The site on this DUF3310 domain-containing protein, from an uncultured Fibrobacter species, poses a problem of mixed chemistry. Its helices display aliphatic and aromatic side chains right beside lysines and arginines, so a binder has to cover greasy surface without stranding the neighboring charges. All structures and binding effects described here were computed, not measured.

Target sequence: MNPTKNNKVAGIHYDMKPYHETIQIIEDVVTRENIPRKSAYAIGNAIKYLLRVGKKQGENWQDDVEKAENYLHRALTGEWKCKR

Starting binder, a 78-residue minibinder and the first parent sequence: GILYEQIIDEGDYLVHEEVFKNPDDPDKPYRAIFIVRVTKEDGTTEEKVFEDPLKELTEEEVRRSPERAIGIMMMLID

The predicted pose of the binder on its target:
Amino acid sequence: MNPTKNNKVAGIHYDMKPYHETIQIIEDVVTRENIPRKSAYAIGNAIKYLLRVGKKQGENWQDDVEKAENYLHRALTGEWKCKR
Amino acid sequence: GILYEQIIDEGDYLVHEEVFKNPDDPDKPYRAIFIVRVTKEDGTTEEKVFEDPLKELTEEEVRRSPERAIGIMMMLID
Repeated sequence: MNPTKNNKVAGIHYDMKPYHETIQIIEDVVTRENIPRKSAYAIGNAIKYLLRVGKKQGENWQDDVEKAENYLHRALTGEWKCKR
Repeated sequence: GILYEQIIDEGDYLVHEEVFKNPDDPDKPYRAIFIVRVTKEDGTTEEKVFEDPLKELTEEEVRRSPERAIGIMMMLID
């Protein structure tokens, strides 16, 4: 249609099948009315990183756990755990 | 052109939605393009532009488009 072809959308990092299911889970969480928008967004990111643990080649699995922890902290407090 | 626009700014993310008329399908009269910017935990920002992957949208579906864009954006960034 109007937009130029975007290879990023068509060729995302993850396989479309598991990627699609992950998006649905995150969308469900971020649309819950009883959770503040900023916290819901942070929770969605935490879910993303927890689902990625152990899958990123060349990285310590703990890095994704730490990212998820940082986002959960953000969800609860509105602050980062200070990452450089 | 653009039928209407919406900007949702929640600080850690910003979604700019541009909605277009889809003249070829009266049951799915909309298409949407997103410009999504996120601020990562290290303070850096990342911006992506993409079309709603549902492509042709009902009024109900376009109402949920920004949340879908956020989910997609999370999967597009590292």

The binder laid its helix against the target, with Met74 and Met75 touching several residues each. Its Glu67, Asp12 and Asp78 formed salt bridges to basic target side chains.

## Trial 1: Asp42, Met75, Leu76

With valine in place of Asp42, glycine in place of Met75 and threonine in place of Leu76, predicted affinity fell sharply. The variant could not be placed reliably. Loop residue Asp42 had been peripheral, but on the helix Met75 had covered target Tyr19, Thr22 and Ile23, and Leu76 had met target Ile12. Losing that hydrophobic bulk was a plausible cause.

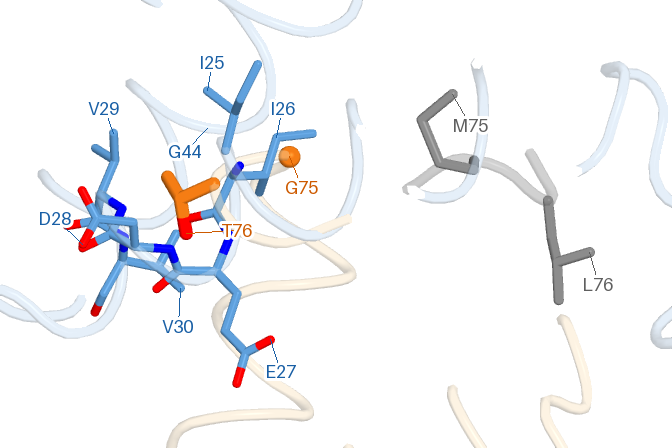
Gly75 and Thr76 overlaid on the parent pose near target Ile26 and Glu27, with old side chains gray, new ones orange and target residues blue. Only one of the repeated predictions is pictured each time, with dashes for its possible hydrogen bonds; a bond that most other predictions lack is treated as absent in the text.

## Trial 2: Glu67, Met74, Asp78

Tryptophan in place of Glu67, glutamate in place of Met74 and glutamate in place of Asp78 were predicted to bind far more weakly. No dependable pose emerged. Glu67 had paired with target Arg37, and the terminal Asp78 with target Arg52 and Lys56. Met74 had nestled among target Ile26, Tyr41, Gly44 and Asn45, where a carboxylate would probably be costly to bury.

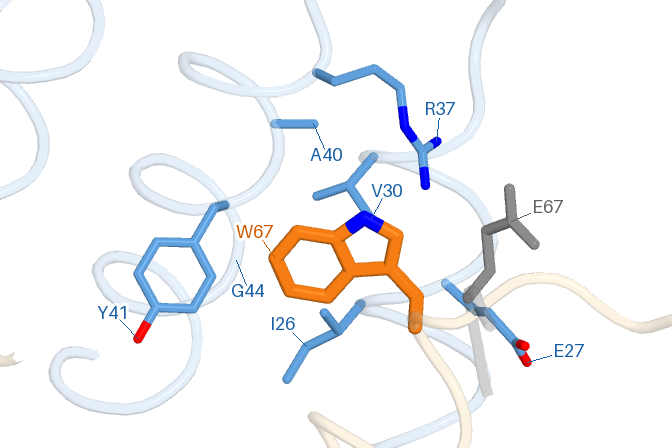
Trp67 near target Val30, Arg37 and Tyr41.

## Trial 3: Arg64, Ile72, Asp78

Glutamate in place of Arg64, leucine in place of Ile72 and tyrosine in place of Asp78 gave a large decrease in predicted affinity. The binding mode became uncertain. On the helix, Arg64 had only grazed target Glu27 and Thr31, while Ile72 had rested against target Ile23. Tyrosine could not reproduce the salt bridges of Asp78, one possible explanation.

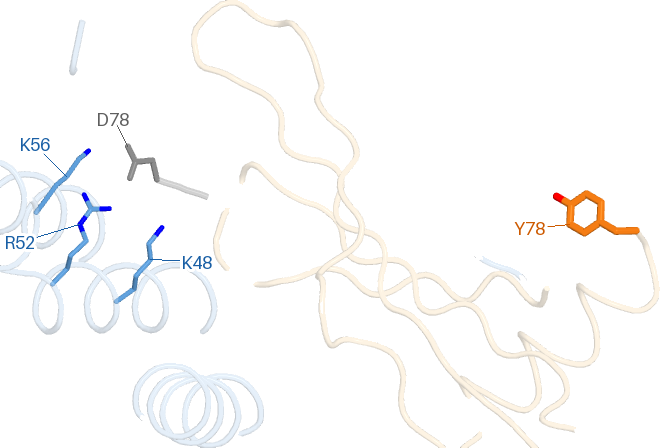
Tyr78 overlaid on the parent pose beside target Lys48, Arg52 and Lys56.

## Trial 4: Glu51, Met74

Phenylalanine in place of Glu51 and phenylalanine in place of Met74 were computed to be unfavorable. The complex had no trustworthy arrangement. Strand residue Glu51 had scarcely reached the target, so suspicion fell on position 74, where a rigid ring may have fitted poorly against target Gly44.

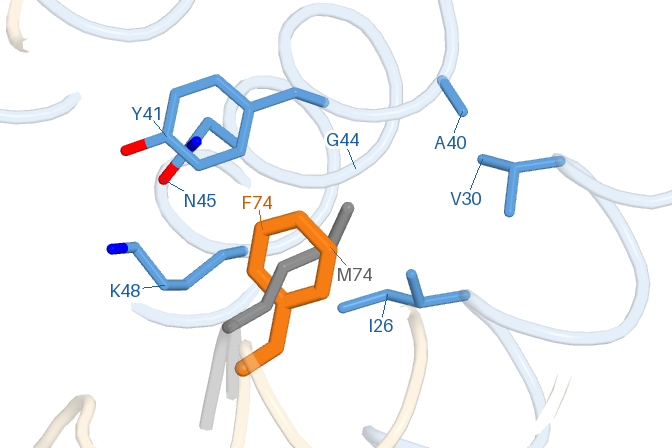
Phe74 among target Ile26, Tyr41, Gly44 and Asn45.

## Trial 5: Val49, Arg68

The variant with isoleucine in place of Val49 and threonine in place of Arg68 was predicted to bind much worse. Its pose was unresolved. Strand residue Val49 had made no lasting contact, and Arg68 had only brushed target Ile23 and Glu27. These contacts did not explain the loss, although threonine generally suits helices poorly.

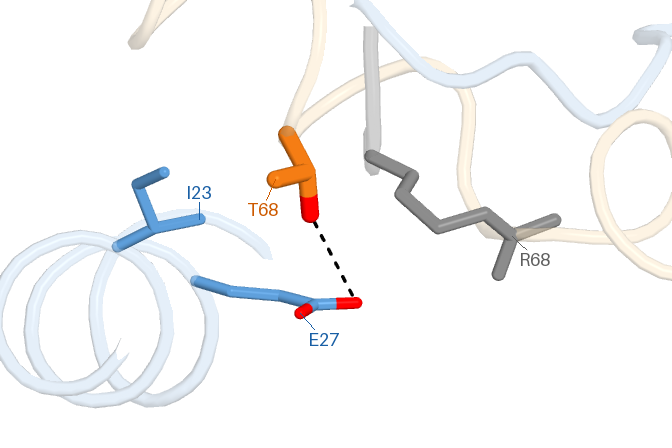
Thr68 near target Ile23 and Glu27.

## Trial 6: Ile72, Met74

Predicted affinity fell steeply with tryptophan in place of Ile72 and glutamate in place of Met74. No convincing complex was obtained. A bulky ring had replaced the side chain against target Ile23, and a charge had again replaced the methionine beside target Ile26. Either could have disrupted the helix's seating.

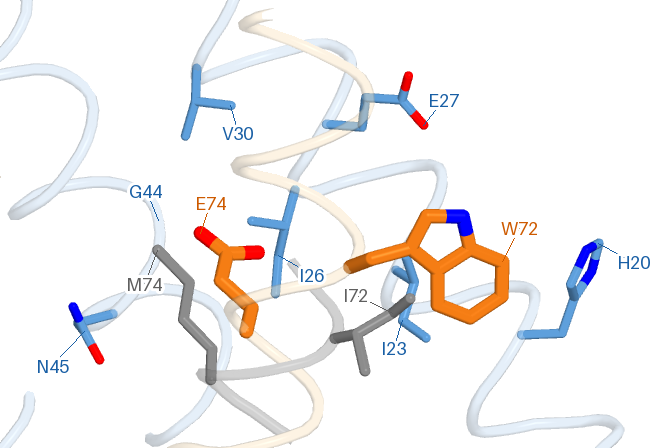
Trp72 and Glu74 overlaid on the parent pose near target Ile23, Ile26 and Gly44.

## Trial 7: Phe20, Ile33, Met74

Serine in place of Phe20, methionine in place of Ile33 and aspartate in place of Met74 were computed to be strongly unfavorable. The binder found no reliable position. Both strand residues had made little or no target contact, though they might have supported the fold. Aspartate, like glutamate, probably suited the hydrophobic surroundings of position 74 badly.

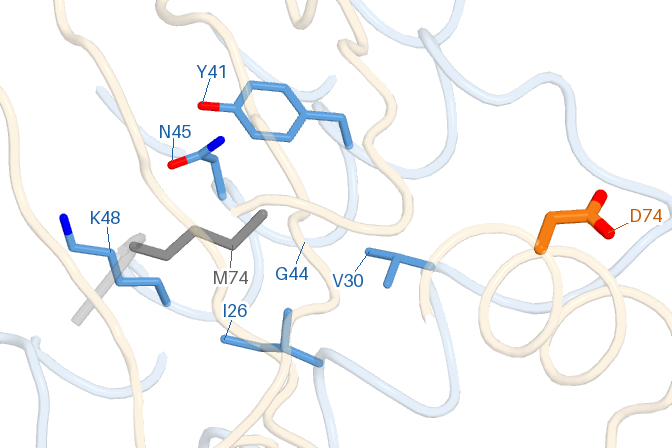
Asp74 overlaid on the parent pose near target Ile26, Tyr41 and Gly44.

## Trial 8: Glu41, Ile77

Glutamine in place of Glu41 and tyrosine in place of Ile77 left predicted affinity about the same. The binder's Glu41, in a loop, had hydrogen-bonded to target Tyr71 and touched Trp80. Glutamine lay against both, plus target Lys67 and Asn70, and hydrogen-bonded to the latter two instead. Tyr77 added hydrogen bonds to target Tyr41 and Asn45. These bonds may merely have repaid the cost of displacing water, and neither replacement was kept.

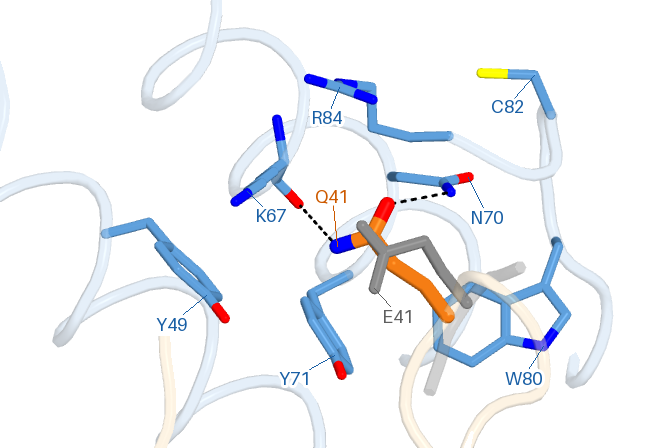
Gln41 beside target Lys67, Asn70, Tyr71 and Trp80.

## Trial 9: Glu41, Met74

With methionine in place of Glu41 and isoleucine in place of Met74, predicted affinity rose greatly. The binder's Met41 gave up the hydrogen bond and lay across target Lys67, Asn70, Tyr71 and Trp80. Ile74 kept the old contacts, including a backbone hydrogen bond to target Lys48, and now also leaned on that lysine, as did Met75.

Glutamine had reached the same residues from position 41 without a predicted gain, so nonpolar character there, a snugger fit at 74, or both may have mattered. Both replacements entered the parent sequence.

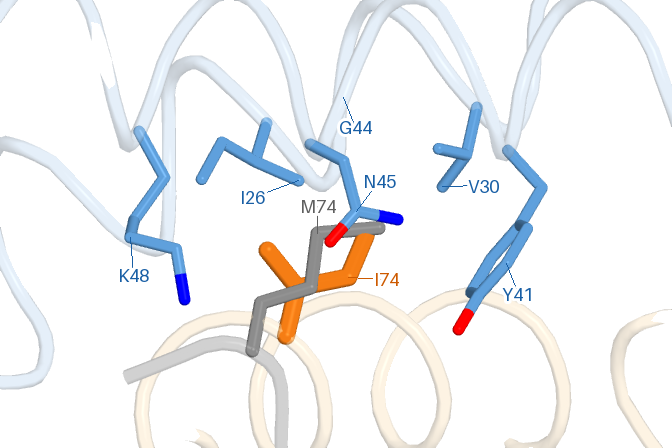
Ile74 among target Ile26, Tyr41, Gly44, Asn45 and Lys48.

## Trial 10: Asp12, Ile74

Valine in place of Asp12 and histidine in place of Ile74 were predicted to bind far worse. The pose was no longer credible. Loop residue Asp12 had touched target Tyr41 and paired with target Arg74. Valine could not form that salt bridge, and a polar ring probably made a poor substitute for isoleucine.

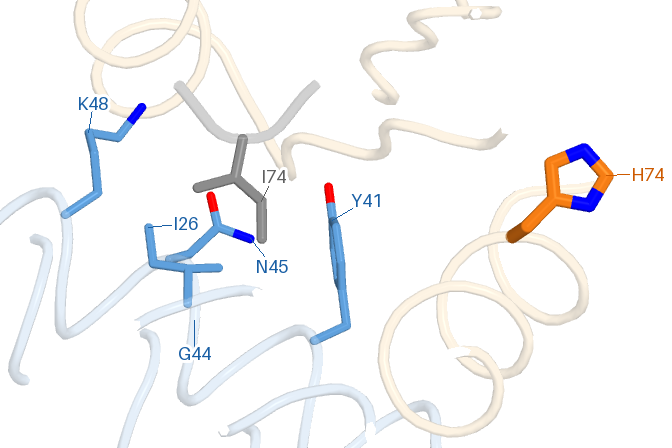
His74 overlaid on the parent pose near target Ile26, Tyr41 and Lys48.

## Trial 11: Val38, Leu54

Predicted affinity decreased with leucine in place of Val38 and histidine in place of Leu54. From its strand, Leu38 made fuller contact with target Tyr41, while loop position 54 stayed clear. However, the binder shifted, and its Glu67 and Leu76 lost touch with target Thr31 and Val9, respectively. One gained contact apparently came at the expense of others.

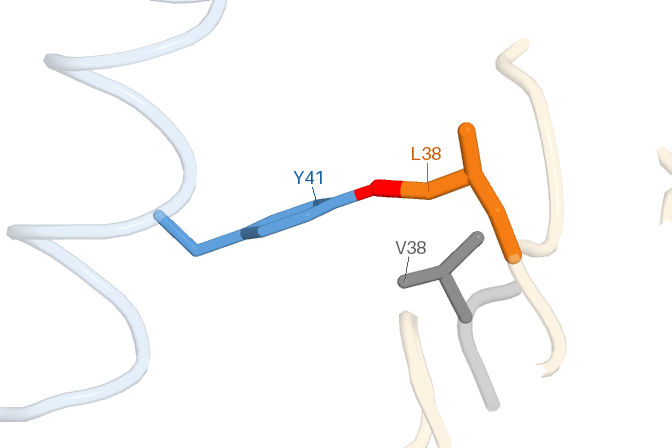
Leu38 beside target Tyr41.

## Trial 12: Val38, Val49, Ile72

Alanine in place of Val38, threonine in place of Val49 and histidine in place of Ile72 were computed to be roughly neutral. Position 38 still only skimmed target Tyr41, position 49 remained away from the interface, and histidine preserved the contact with target Ile23. These positions seemed fairly tolerant, but the parent sequence was retained.

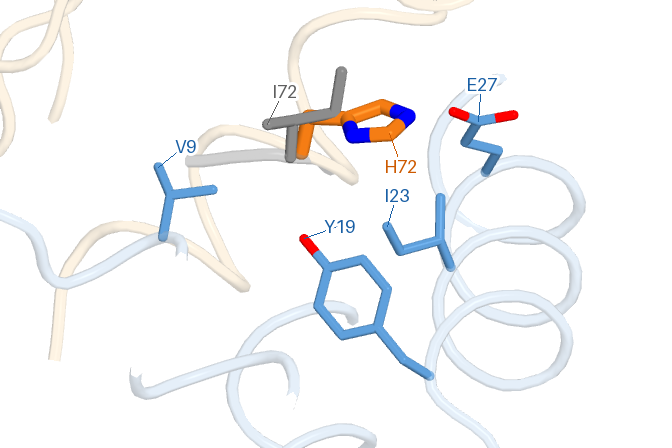
His72 near target Tyr19, Ile23 and Glu27.

## Trial 13: Lys48, Glu67, Gly71

The variant with arginine in place of Lys48, aspartate in place of Glu67 and alanine in place of Gly71 was predicted to bind more tightly. Binder position 48, on a strand, made no stable contact either way. Asp67 touched target Thr31 and restored the salt bridge to target Arg37, which Glu67 no longer made in this parent. Ala71 settled against target Ile26 and Glu27, where glycine had hardly reached, and may also have steadied the helix. Their contributions could not be separated, and all three were carried forward.

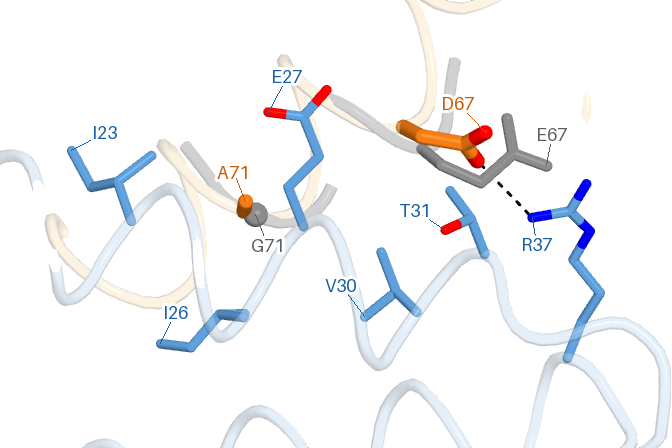
Asp67 and Ala71 facing target Ile26, Glu27, Thr31 and Arg37.

## Trial 14: Asp24, Arg37

Predicted affinity was essentially unchanged by glutamate in place of Asp24 and lysine in place of the binder's Arg37. These loop and strand positions kept their charges and stayed off the interface, although the pose moved. Neither replacement was adopted.

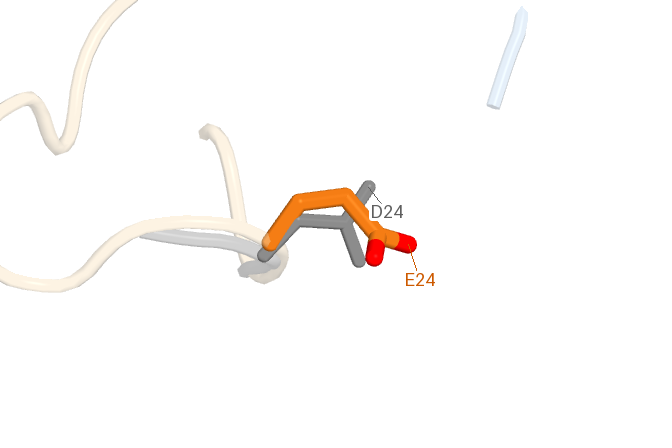
Glu24, with the parent binder overlaid on the new pose and no target residue close enough to draw.

## Trial 15: Glu10, Ile72

Arginine in place of Glu10 and alanine in place of Ile72 were predicted to bind more weakly. Loop position 10 still touched target Arg37, now setting like charges together. Ala72 nearly lost target Ile23, and Met75 lost target Ile26. Repulsion and thinner packing could both have contributed.

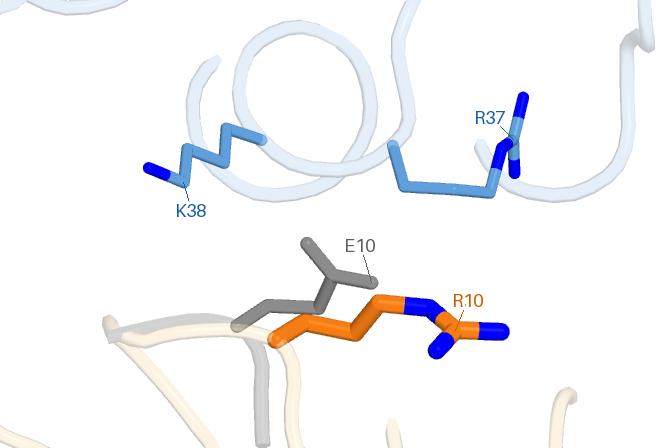
Arg10 near target Arg37 and Lys38.

## Trial 16: Glu10, Val38

With arginine in place of Glu10 and alanine in place of Val38, predicted affinity fell. Arg10 stayed against target Arg37 while the binder shifted. Its Thr39 gained a backbone hydrogen bond to target Tyr41, and Asp78 lost one to target Tyr49. Since Ala38 had been tolerated in trial 12, arginine was the likelier cause.

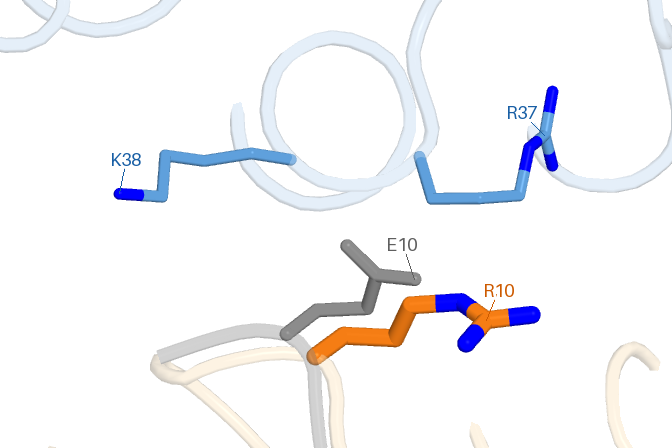
Arg10 beside target Arg37 and Lys38.

## Trial 17: Glu10, Val19, Ile72

Arginine in place of Glu10, alanine in place of Val19 and alanine in place of Ile72 were computed to be unfavorable. The pose moved, strand position 19 remained out of contact, and Ala72 again fell short of target Ile23. Arg10 once more met target Arg37, consistent with repulsion, though it was never tested alone.

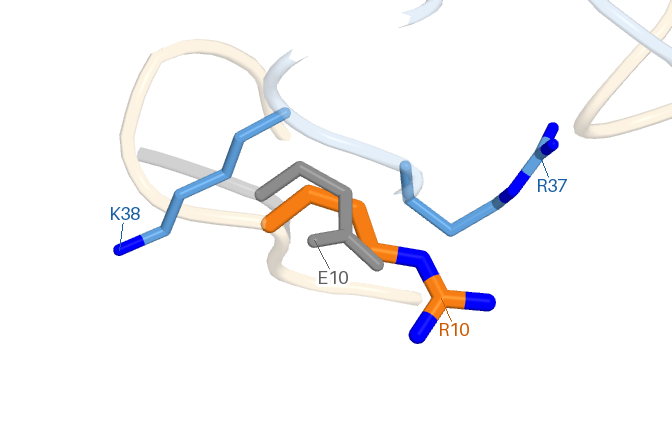
Arg10 next to target Arg37 and Lys38.

## What the target wants

The best design came from trial 13 and combined Met41, Arg48, Asp67, Ala71 and Ile74. It had a confidently modelled interface and was predicted to bind far more tightly than the start.

Final sequence: GILYEQIIDEGDYLVHEEVFKNPDDPDKPYRAIFIVRVTKMDGTTEERVFEDPLKELTEEEVRRSPDRAIAIMIMLID

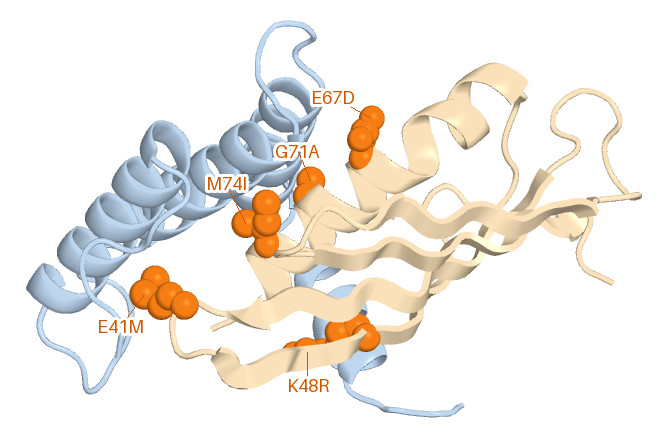
The final complex, with the target pale blue, the binder pale orange and side chains that differ from the start as orange spheres.

The predictions favored a hydrophobic center on the binder's helix: isoleucine at 74 beside target Ile26, Tyr41 and Gly44, methionine at 75 over target Tyr19 and Ile23, a small alanine at 71, and enough bulk at 72 to reach target Ile23. A separate nonpolar contact, from binder Met41 to target Tyr71 and Trp80, complemented it.

Around this center, they favored acids facing the target's bases: Glu10 and Asp67 near target Arg37, Asp12 at target Arg74, and Asp78 at target Arg52 and Lys56. The binder's Arg68 paired with target Glu27 in the final model.

Every trial combined replacements, so individual preferences remain inferences. With that caveat, the predictions argued against charged or ring-shaped side chains at 74, stripping the side chain from 75, a positive charge at 10, and giving up the salt bridges at the edges.